An arginine on one of the target's helices lay at the center of the binding site, where the starting antibody Fv met it with an aspartate, backbone hydrogen bonds and nonpolar packing. The target was sporulation initiation phosphotransferase F from Myxococcales, or possibly one domain of it.

Target sequence: MKVLIADDEPRIAKSLARIIESYGYEPTLARDGLEAWELFAEDPQIWGLVITDIRMPKLDGVALVKRIRACGSDIRVVFISGHGEVPDVEGVAPAMFLAKPFRRAQLLDALNGI

Starting Fv: VH: EVQLVESGGGLVKPGGSLKLSCTASGFTFSDYNMSWVRQTPEKRLEWVAFIEYNGDYKYYPDTVKGRFTISRDNAENTLYLQMSSLKSEDTAIYYCARVKDDLFDYWGLGTTLTVSS VL: DIQMTQSPSSLSASLGGRVTITCKASQDLMNVLAWYQHKPGKGPRLLIHYANQLQPGIPSRFSGSGSGRDYSFSISNLEPEDVATYYCLQNVKTYSFGAGTKLELK

Structure prediction before any mutation:
Amino acid sequence: MKVLIADDEPRIAKSLARIIESYGYEPTLARDGLEAWELFAEDPQIWGLVITDIRMPKLDGVALVKRIRACGSDIRVVFISGHGEVPDVEGVAPAMFLAKPFRRAQLLDALNGI
Amino acid sequence: EVQLVESGGGLVKPGGSLKLSCTASGFTFSDYNMSWVRQTPEKRLEWVAFIEYNGDYKYYPDTVKGRFTISRDNAENTLYLQMSSLKSEDTAIYYCARVKDDLFDYWGLGTTLTVSS
Amino acid sequence: DIQMTQSPSSLSASLGGRVTITCKASQDLMNVLAWYQHKPGKGPRLLIHYANQLQPGIPSRFSGSGSGRDYSFSISNLEPEDVATYYCLQNVKTYSFGAGTKLELK
């Protein structure tokens, strides 16, 4: 399964990618929301999961997912949220949230609950 | 009630400088990206500048890059546009706009800049 | 970068009627397109986002449709308050507005 990971923090992106690879999936990293959108839009149907930070430069994670929903995709989404973030989630469902900092087991539980 | 109030417009000669201000109220200013958009005398709308909620990143079209600087003061709920090396084609009504979901969801009434010799 | 061709540049219609405005983009927008209303002396007002989704508080007589490069905006049951200039906006990459359509009533 191909997984798109959008996060502008290299340590978090690398950690997510390592966990995803260990689960047998194929991660692709994007450094900001606009890069993530461009990767998704090139071939929307190849992706099985999007993992995105909420706050990112150029296009934030909520705006990214709303674009994905606007083109008719119901792809599974996991938002990575910082401490105290309360995002406007209208129009992003189905989506799950994973608070930073997170452990491997928490990510795997979120993946299994989708 | 979301309100955005621009000020600082006026008449300036080519090559001059001017600083626009926009005071925000009715929302948590520091949660939102902000932008300047202008309407030319020909009634065209043109994006001019964009600043992220915390001020860390700023973006401009090539037409104003190097001449215009967007900034914000989150403690004062104020957005700024510093303009320099002004040209006649910069004559426009300048709107302050709030950004939500990468769109301009609320706009002010605008302030007019005229660049004329 | 992304060019927007909006037509017509102006139009005139009767109260209670229906009008349609079109925007054509130089590339696929994937439904990432908005419609704005602008009246003199006021700031533009966001009506529709993501091609066909009404902004909260906007009457249902406004509608949007389209996909790819071709998008349409319609107003049904025209009212006097609808006299305005209408703009499309692509926000896929940076921001590009259409040239605008001035709506007048006859």
């Amino acid at each position: 399964m191909k997984v798109l990971i959008a996060d502008d923090e290299p340590r978090i992106a690398k950690s997510l990618a390592r966990i995803i690879e260990s689960y047998g999936y194929e991660p692709t990293l994007a450094r900001d929301g606009l890069e993530a959108w461009e990767l998704f839009a090139e071939d929307p149907q190849i992706w099985g999961l999007v993992i995105t930070d909420i706050r990112m430069p150029k296009l934030d994670g909520v705006a990214l997912v709303k674009r994905i929903r606007a083109c008719g995709s119901d792809i599974r989404v996991v938002f990575i949220s910082g401490h105290g973030e309360v995002p406007d989630v209208e129009g992003v469902a189905p989506a799950m949230f994973l608070a930073k900092p997170f452990r491997r087991a928490q990510l795997l539980d979120a993946l299994n609950g989708i | 009630e979301v309100q955005l109030v621009e000020s600082g417009g006026g008449l300036v000669k080519p090559g001059g400088s001017l600083k626009l201000s926009c005071t925000a109220s009715g929302f948590t200013f520091s949660d939102y990206n902000m932008s300047w958009v202008r309407q030319t005398p020909e009634k065209r709308l043109e994006w001019v500048a964009f600043i992220e909620y915390n001020g860390d990143y700023k973006y401009y079209p090539d037409t104003v890059k190097g001449r215009f600087t967007i900034s914000r003061d989150n403690a004062e709920n104020t957005l700024y546009l510093q303009m320099s090396s002004l040209k006649s084609e910069d004559t426009a009504i300048y709107y302050c706009a709030r950004v939500k979901d990468d769109l301009f969801d609320y706009w002010g009434l605008g302030t007019t800049l005229t660049v004329s010799s | 970068d992304i060019q927007m061709t909006q037509s017509p540049s102006s139009l005139s219609a009767s109260l209670g009627g229906r009008v349609t405005i079109t925007c054509k983009a130089s590339q696929d927008l994937m439904n990432v397109l908005a419609w704005y209303q602008h009246k003199p002396g006021k700031g533009p007002r966001l009506l529709i986002h993501y091609a066909n989704q009404l902004q909260p508080g906007i009457p249902s007589r406004f509608s949007g449709s389209g996909s790819g490069r071709d998008y349409s905006f319609s107003i049904s049951n025209l009212e006097p308050e609808d006299v305005a200039t209408y703009y499309c906006l692509q926000n896929v990459k940076t921001y590009s507005f259409g040239a605008g359509t001035k709506l007048e009533l006859k």

All structures and binding changes described here were computed, and none was observed experimentally. Numbering is sequential along each chain rather than by an antibody scheme. Binder residues are marked VH or VL, and unmarked residues belong to the target. Each variant was compared with the parent sequence, the best design up to that point.

## Variant 1: VH Y53A and VL Y50V

VH Tyr53 in CDR-H2 packed against Arg55, while VL Tyr50 in CDR-L2 lay across the helical residues Lys66, Arg67 and Ala70. As far as predicted binding went, the pair of replacements was highly detrimental. The variant could not be placed confidently on the target. Aromatic rings offer broad surfaces to long lysine and arginine side chains, and losing either ring could have been responsible.

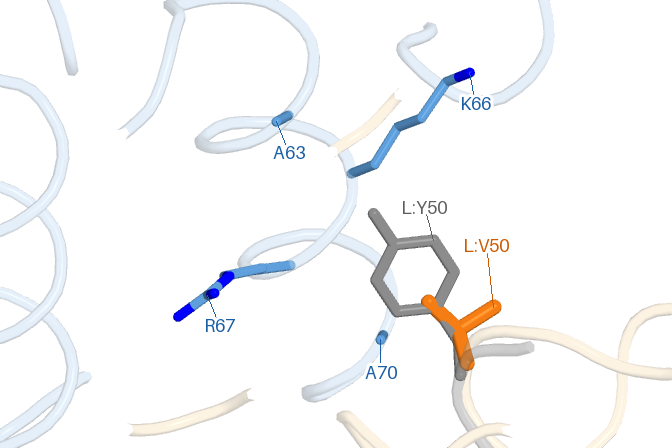
VL Y50V near Lys66, Arg67 and Ala70, with the old side chain gray, the new one orange and target residues blue. Here and below, any dashes link polar atoms that lie close in one sampled model; some don't hold up in repeat predictions, and the text doesn't count them.

## Variant 2: VH Y57F and VL V92L

VH Tyr57 in CDR-H2 rested on Pro57, and the backbone of VL Val92 in CDR-L3 hydrogen-bonded to Arg67. The calculation suggested that these replacements greatly loosened binding relative to the parent sequence. No reliable pose emerged. A bulkier leucine may have disturbed the loop beside Arg67, although the missing tyrosine hydroxyl could not be excluded as the cause.

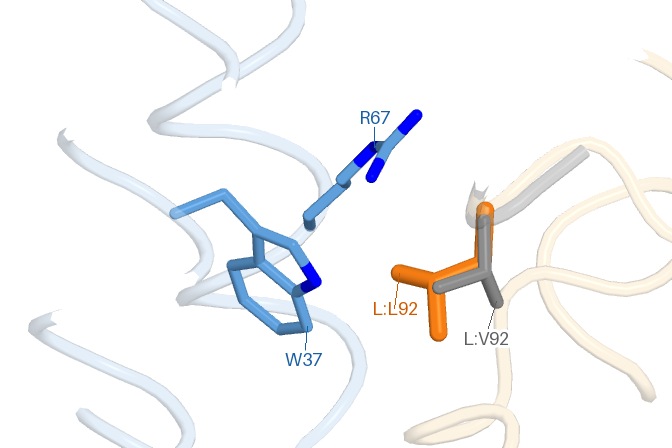
VL V92L beside Trp37 and Arg67, with the variant laid onto the parent's pose.

## Variant 3: VL K93S

VL Lys93 in CDR-L3 only grazed Glu38. For the K93S variant, the predicted strength of binding shrank sharply, and the bound arrangement became uncertain. So faint a contact hardly explained the loss, but charges attract over a distance, and the lysine may have helped orient the loop toward the glutamate.

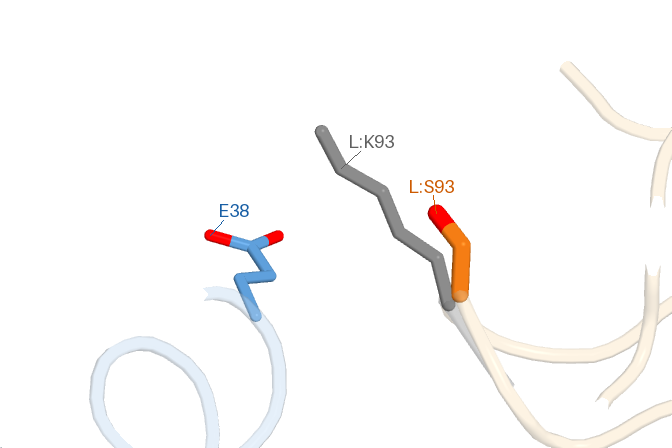
VL K93S near Glu38, superimposed on the parent's pose.

## Variant 4: VL Q53H and VL V92G

VL Gln53 in CDR-L2 brushed Ala70, and VL Val92 bonded to Arg67 through its backbone. Predicted binding under these replacements was severely impaired, with no dependable pose. Glycine retains the backbone atoms but makes them more mobile. Valine may have held the loop in a shape that neither glycine nor leucine supported, though both were tested only alongside another replacement.

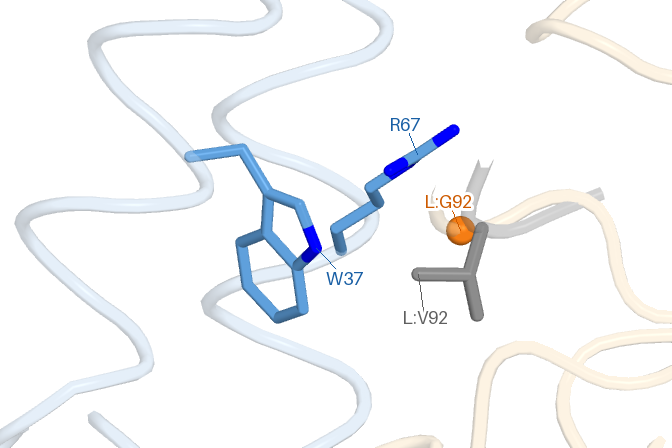
VL V92G beside Trp37 and Arg67.

## Variant 5: VH E52S

VH Glu52 in CDR-H2 packed against Pro57 and hydrogen-bonded to the backbone of Lys58. Introducing E52S gave an improvement in predicted binding. The serine made no lasting contact with the target, so the contacts did not explain the gain. Possibly, partly burying a carboxylate had cost more than its hydrogen bond returned. E52S was carried forward into the parent sequence.

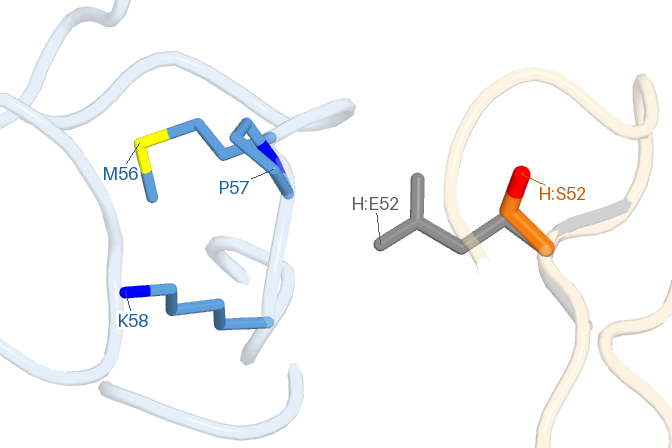
VH E52S next to Met56, Pro57 and Lys58.

## Variant 6: VL Y50W

VL Tyr50 covered Lys66, Arg67 and Ala70. Introducing tryptophan there lowered the predicted affinity substantially, and the model found no convincing complex. Because this replacement stood alone, it indicated that an aromatic ring was not sufficient. The site probably favored the particular shape of tyrosine, its hydroxyl, or both.

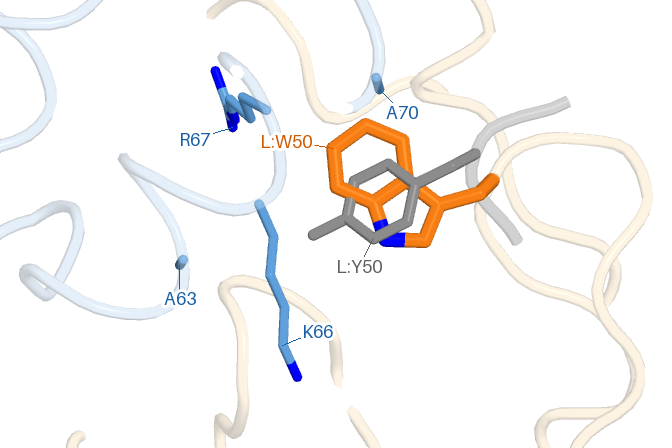
VL Y50W against Ala63, Lys66, Arg67 and Ala70.

## Variant 7: VL K93E

VL Lys93 lay at the edge of contact with Glu38. For predicted binding, reversing its charge was strongly detrimental, leaving the pose unresolved. Glutamate could have repelled Glu38, but neutral serine had also fared badly. The simpler inference was that both variants missed the long, positively charged side chain.

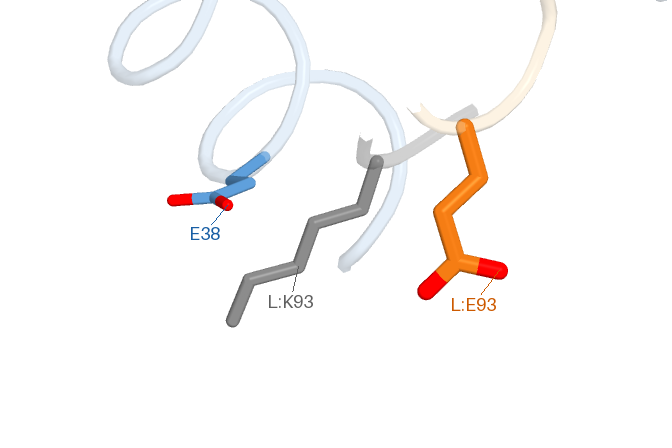
VL K93E near Glu38.

## Variant 8: VH D31S and VL N91Q

VH Asp31 in CDR-H1 and VL Asn91 in CDR-L3 made backbone hydrogen bonds to Arg55 and Arg67, respectively. The modeled complex suggested that the two replacements loosened binding. VL Gln91 kept its bond, but VH Ser31 scarcely reached Arg55, and VH Asp101 now lay close to the like-charged Asp60. The weaker hold on Arg55 and this repulsion may both have contributed, but neither replacement could be blamed alone.

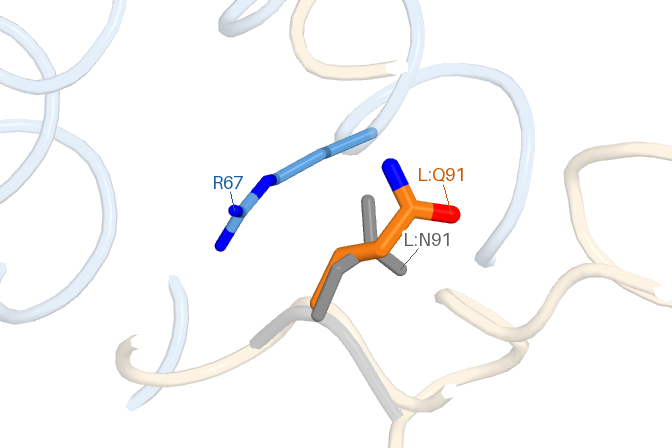
VL N91Q beside Arg67.

## Variant 9: VL V32S

VL Val32 in CDR-L1 packed against Arg67. For the V32S variant, the computed strength of binding fell steeply, and no trustworthy pose remained. The stem of an arginine is nonpolar, and a small, polar serine probably covered it less well than the branched valine had.

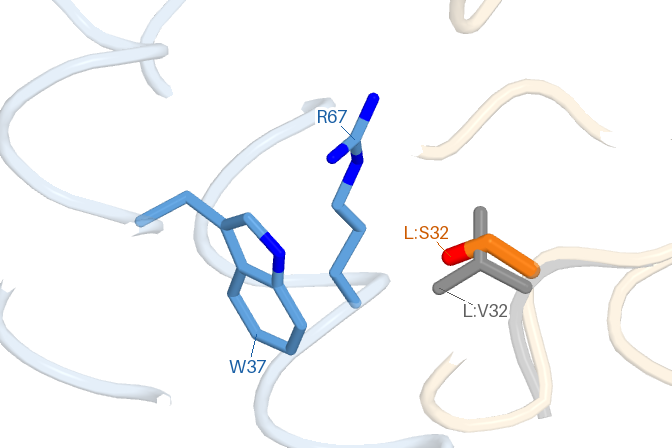
VL V32S near Trp37 and Arg67, laid onto the parent's pose.

## Variant 10: VH Y53L and VH D101N

VH Tyr53 lay against Arg55, and VH Asp101 in CDR-H3 packed against Lys66 and formed a salt bridge with it. Predicted binding under these replacements was greatly impaired, and the Fv had no well-defined placement. Leucine removed a flat ring and asparagine removed a charge, so either could have weakened the grip on a basic target residue.

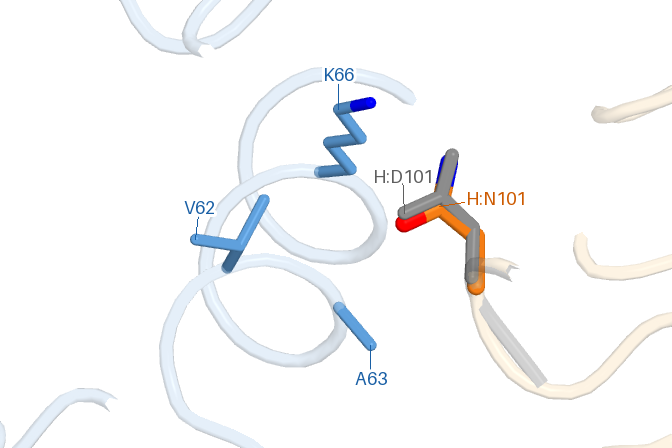
VH D101N near Val62, Ala63 and Lys66, superimposed on the parent's pose.

## Variant 11: VH K58T and VL N31V

VH Lys58 in CDR-H2 had no persistent target contact, whereas VL Asn31 in CDR-L1 hydrogen-bonded to the backbone of Ala70. Introducing both replacements brought an improvement in predicted binding. VH Thr58 likewise made no contact, and VL Val31 packed against Ala70. A nonpolar side chain plausibly suited the small hydrophobic patch of Ala70 and Cys71, although the threonine may have helped indirectly. Both replacements joined the parent sequence.

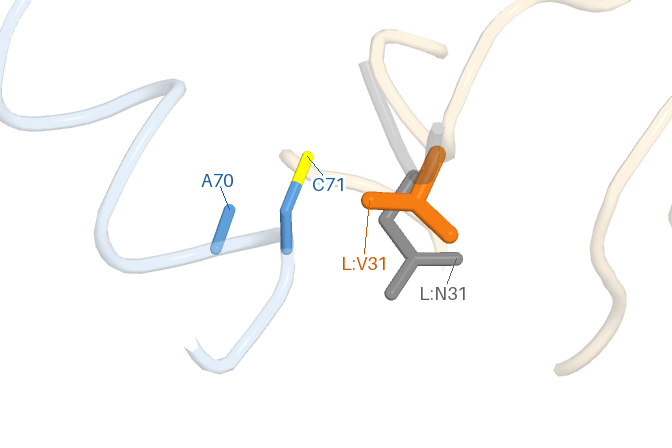
VL N31V beside Ala70 and Cys71.

## Variant 12: VL Y50R

VL Tyr50 still spanned Lys66, Arg67 and Ala70. Introducing arginine lowered the predicted affinity drastically, and no credible pose was found. A positive charge would be unwelcome beside those basic residues. Since neutral tryptophan had also done poorly, however, loss of the tyrosine's close fit was the likelier shared cause.

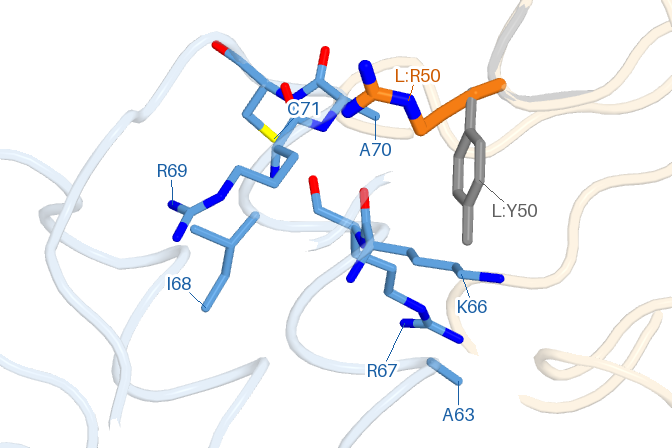
VL Y50R near Lys66, Arg67, Ala70 and their neighbors, laid onto the parent's pose.

## Variant 13: VH Y59H and VH D101S

VH Tyr59 in CDR-H2 packed against Lys58 and, in this parent, hydrogen-bonded to its backbone. VH Asp101 formed its salt bridge with Lys66. In terms of predicted binding, the replacements were detrimental. VH His59 lost steady contact, while VH Ser101 touched Ala63 and hydrogen-bonded to Lys66.

Elsewhere, VH Asp31 exchanged its backbone bond to Arg55 for a salt bridge, VH Tyr57 packed against Lys58, and VH Lys100 against Asp88. These adjustments apparently did not make up for the lost tyrosine contacts, the lost charge pair, or both.

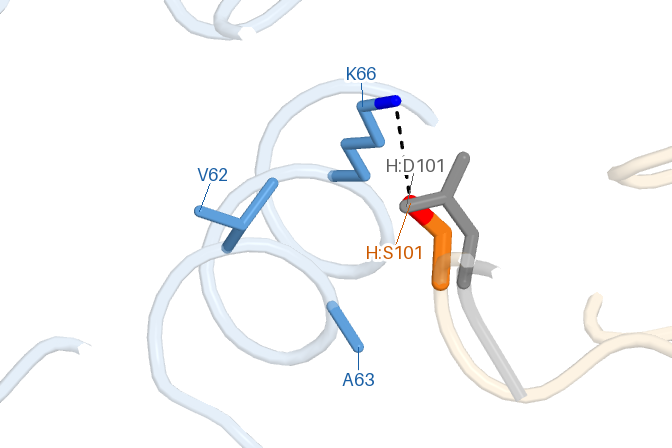
VH D101S near Val62, Ala63 and Lys66.

## Variant 14: VH D102E and VL Y50S

VH Asp102 in CDR-H3 packed against Leu59 and formed a salt bridge with Arg67, which VL Tyr50 also contacted along with Lys66 and Ala70. The calculation suggested that these replacements loosened binding severely. The pose was again uncertain. Earlier results made removal of the tyrosine a plausible cause by itself, so little could be concluded about the longer glutamate.

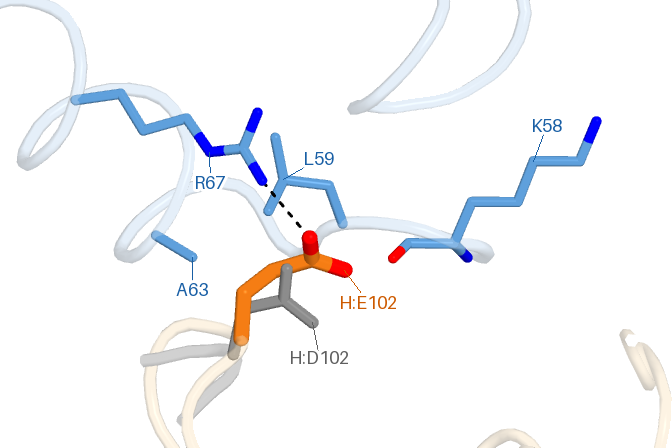
VH D102E among Lys58, Leu59, Ala63 and Arg67.

## Variant 15: VH Y57H and VL N52K

VH Tyr57 packed against Pro57, and VL Asn52 in CDR-L2 had no stable contact. For this variant, the predicted strength of binding grew. VH His57 kept a ring against the proline, and VL Lys52 stayed out of contact.

The larger changes surrounded the target's Lys58, which gained packing from VH Phe50, a salt bridge with VH Asp102 and a hydrogen bond with the backbone of VL Lys93, while losing its bond to VH Tyr59. The smaller histidine may have let the Fv settle around this loop, though its effect was not isolated. Both replacements were carried forward.

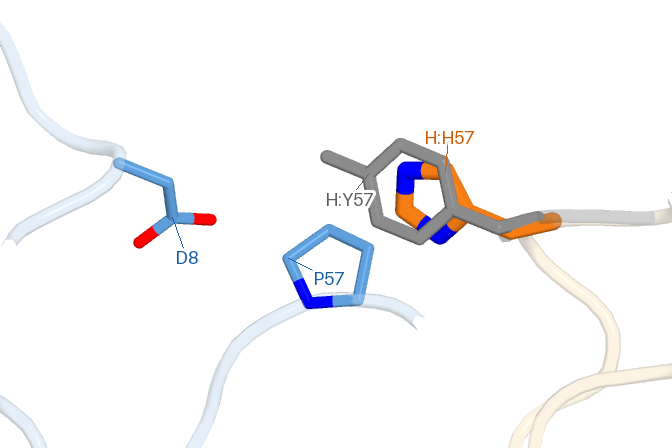
VH Y57H near Asp8 and Pro57.

## Variant 16: VH D101E and VL Y95K

VH Asp101 paired with Lys66, and VL Tyr95 in CDR-L3 packed against Lys58. Predicted binding under these replacements was impaired. VH Glu101 kept the salt bridge and added packing against Val62 and Ala63, but VL Lys95 made no steady contact. Lys58 lost its bonds to VH Asp102 and VL Lys93, and VL Val31 lost contact with Cys71. Exchanging a ring for a like charge near Lys58 may have unsettled that region, or the longer glutamate may have shifted the Fv.

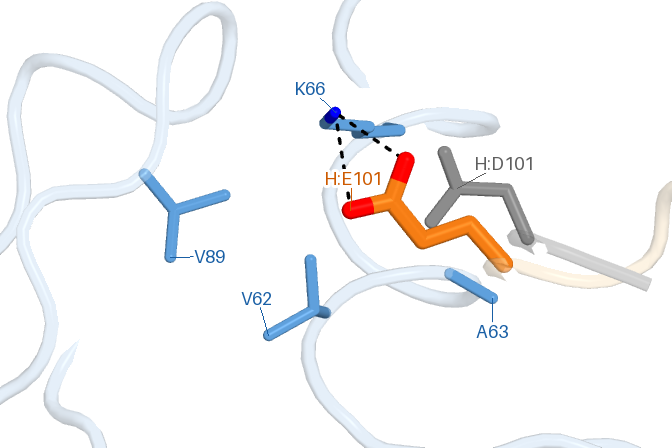
VH D101E beside Val62, Ala63, Lys66 and Val89.

## What the predictions favored

The best design was variant 15, which combined VH E52S, Y57H and K58T with VL N31V and N52K. It was predicted to bind far better than the starting Fv, and its interface was modeled with confidence.

Final Fv: VH: EVQLVESGGGLVKPGGSLKLSCTASGFTFSDYNMSWVRQTPEKRLEWVAFISYNGDHTYYPDTVKGRFTISRDNAENTLYLQMSSLKSEDTAIYYCARVKDDLFDYWGLGTTLTVSS VL: DIQMTQSPSSLSASLGGRVTITCKASQDLMVVLAWYQHKPGKGPRLLIHYAKQLQPGIPSRFSGSGSGRDYSFSISNLEPEDVATYYCLQNVKTYSFGAGTKLELK

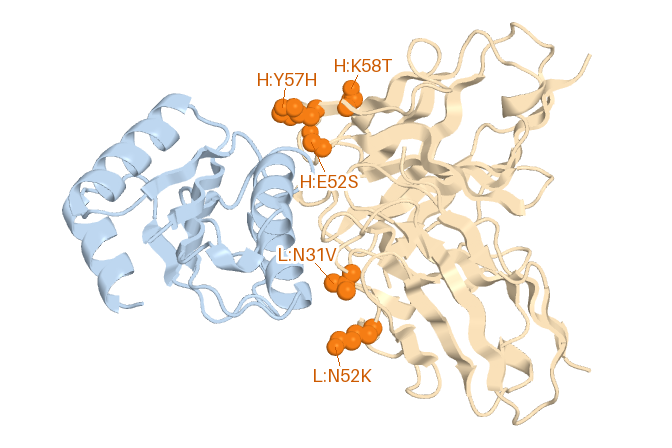
The final complex, with the target pale blue, the binder pale orange and the side chains that differ from the start as orange spheres.

The predictions favored a binder that met the target's basic residues with both acids and rings. VH Asp101 paired with Lys66, and VH Asp102 with Arg67 and Lys58. VL Tyr50 covered Lys66 and Arg67, VH Tyr53 lay against Arg55, and VH Phe50, VH Tyr59 and VL Tyr95 surrounded Lys58. The backbone of VL Asn91 and VL Val92 also held Arg67.

Nonpolar side chains at VL positions 30 to 32 suited the surface formed by Trp37, Ala41, Ala70, Cys71 and the stem of Arg67. Lysines belonged opposite the target's acids, with VL Lys93 bridging to Glu38 in the final model and VH Lys100 to Asp88. Near Pro57, serine was preferred to glutamate at VH position 52, and histidine was accommodated at VH position 57.

The clearest changes to avoid, each tested alone, were tryptophan or arginine in place of VL Tyr50, serine in place of VL Val32, and loss of the positive charge at VL Lys93. Paired replacements gave weaker grounds for leaving VH Tyr53, VH Asp101, VL Val92 and the tyrosines around Lys58 unchanged.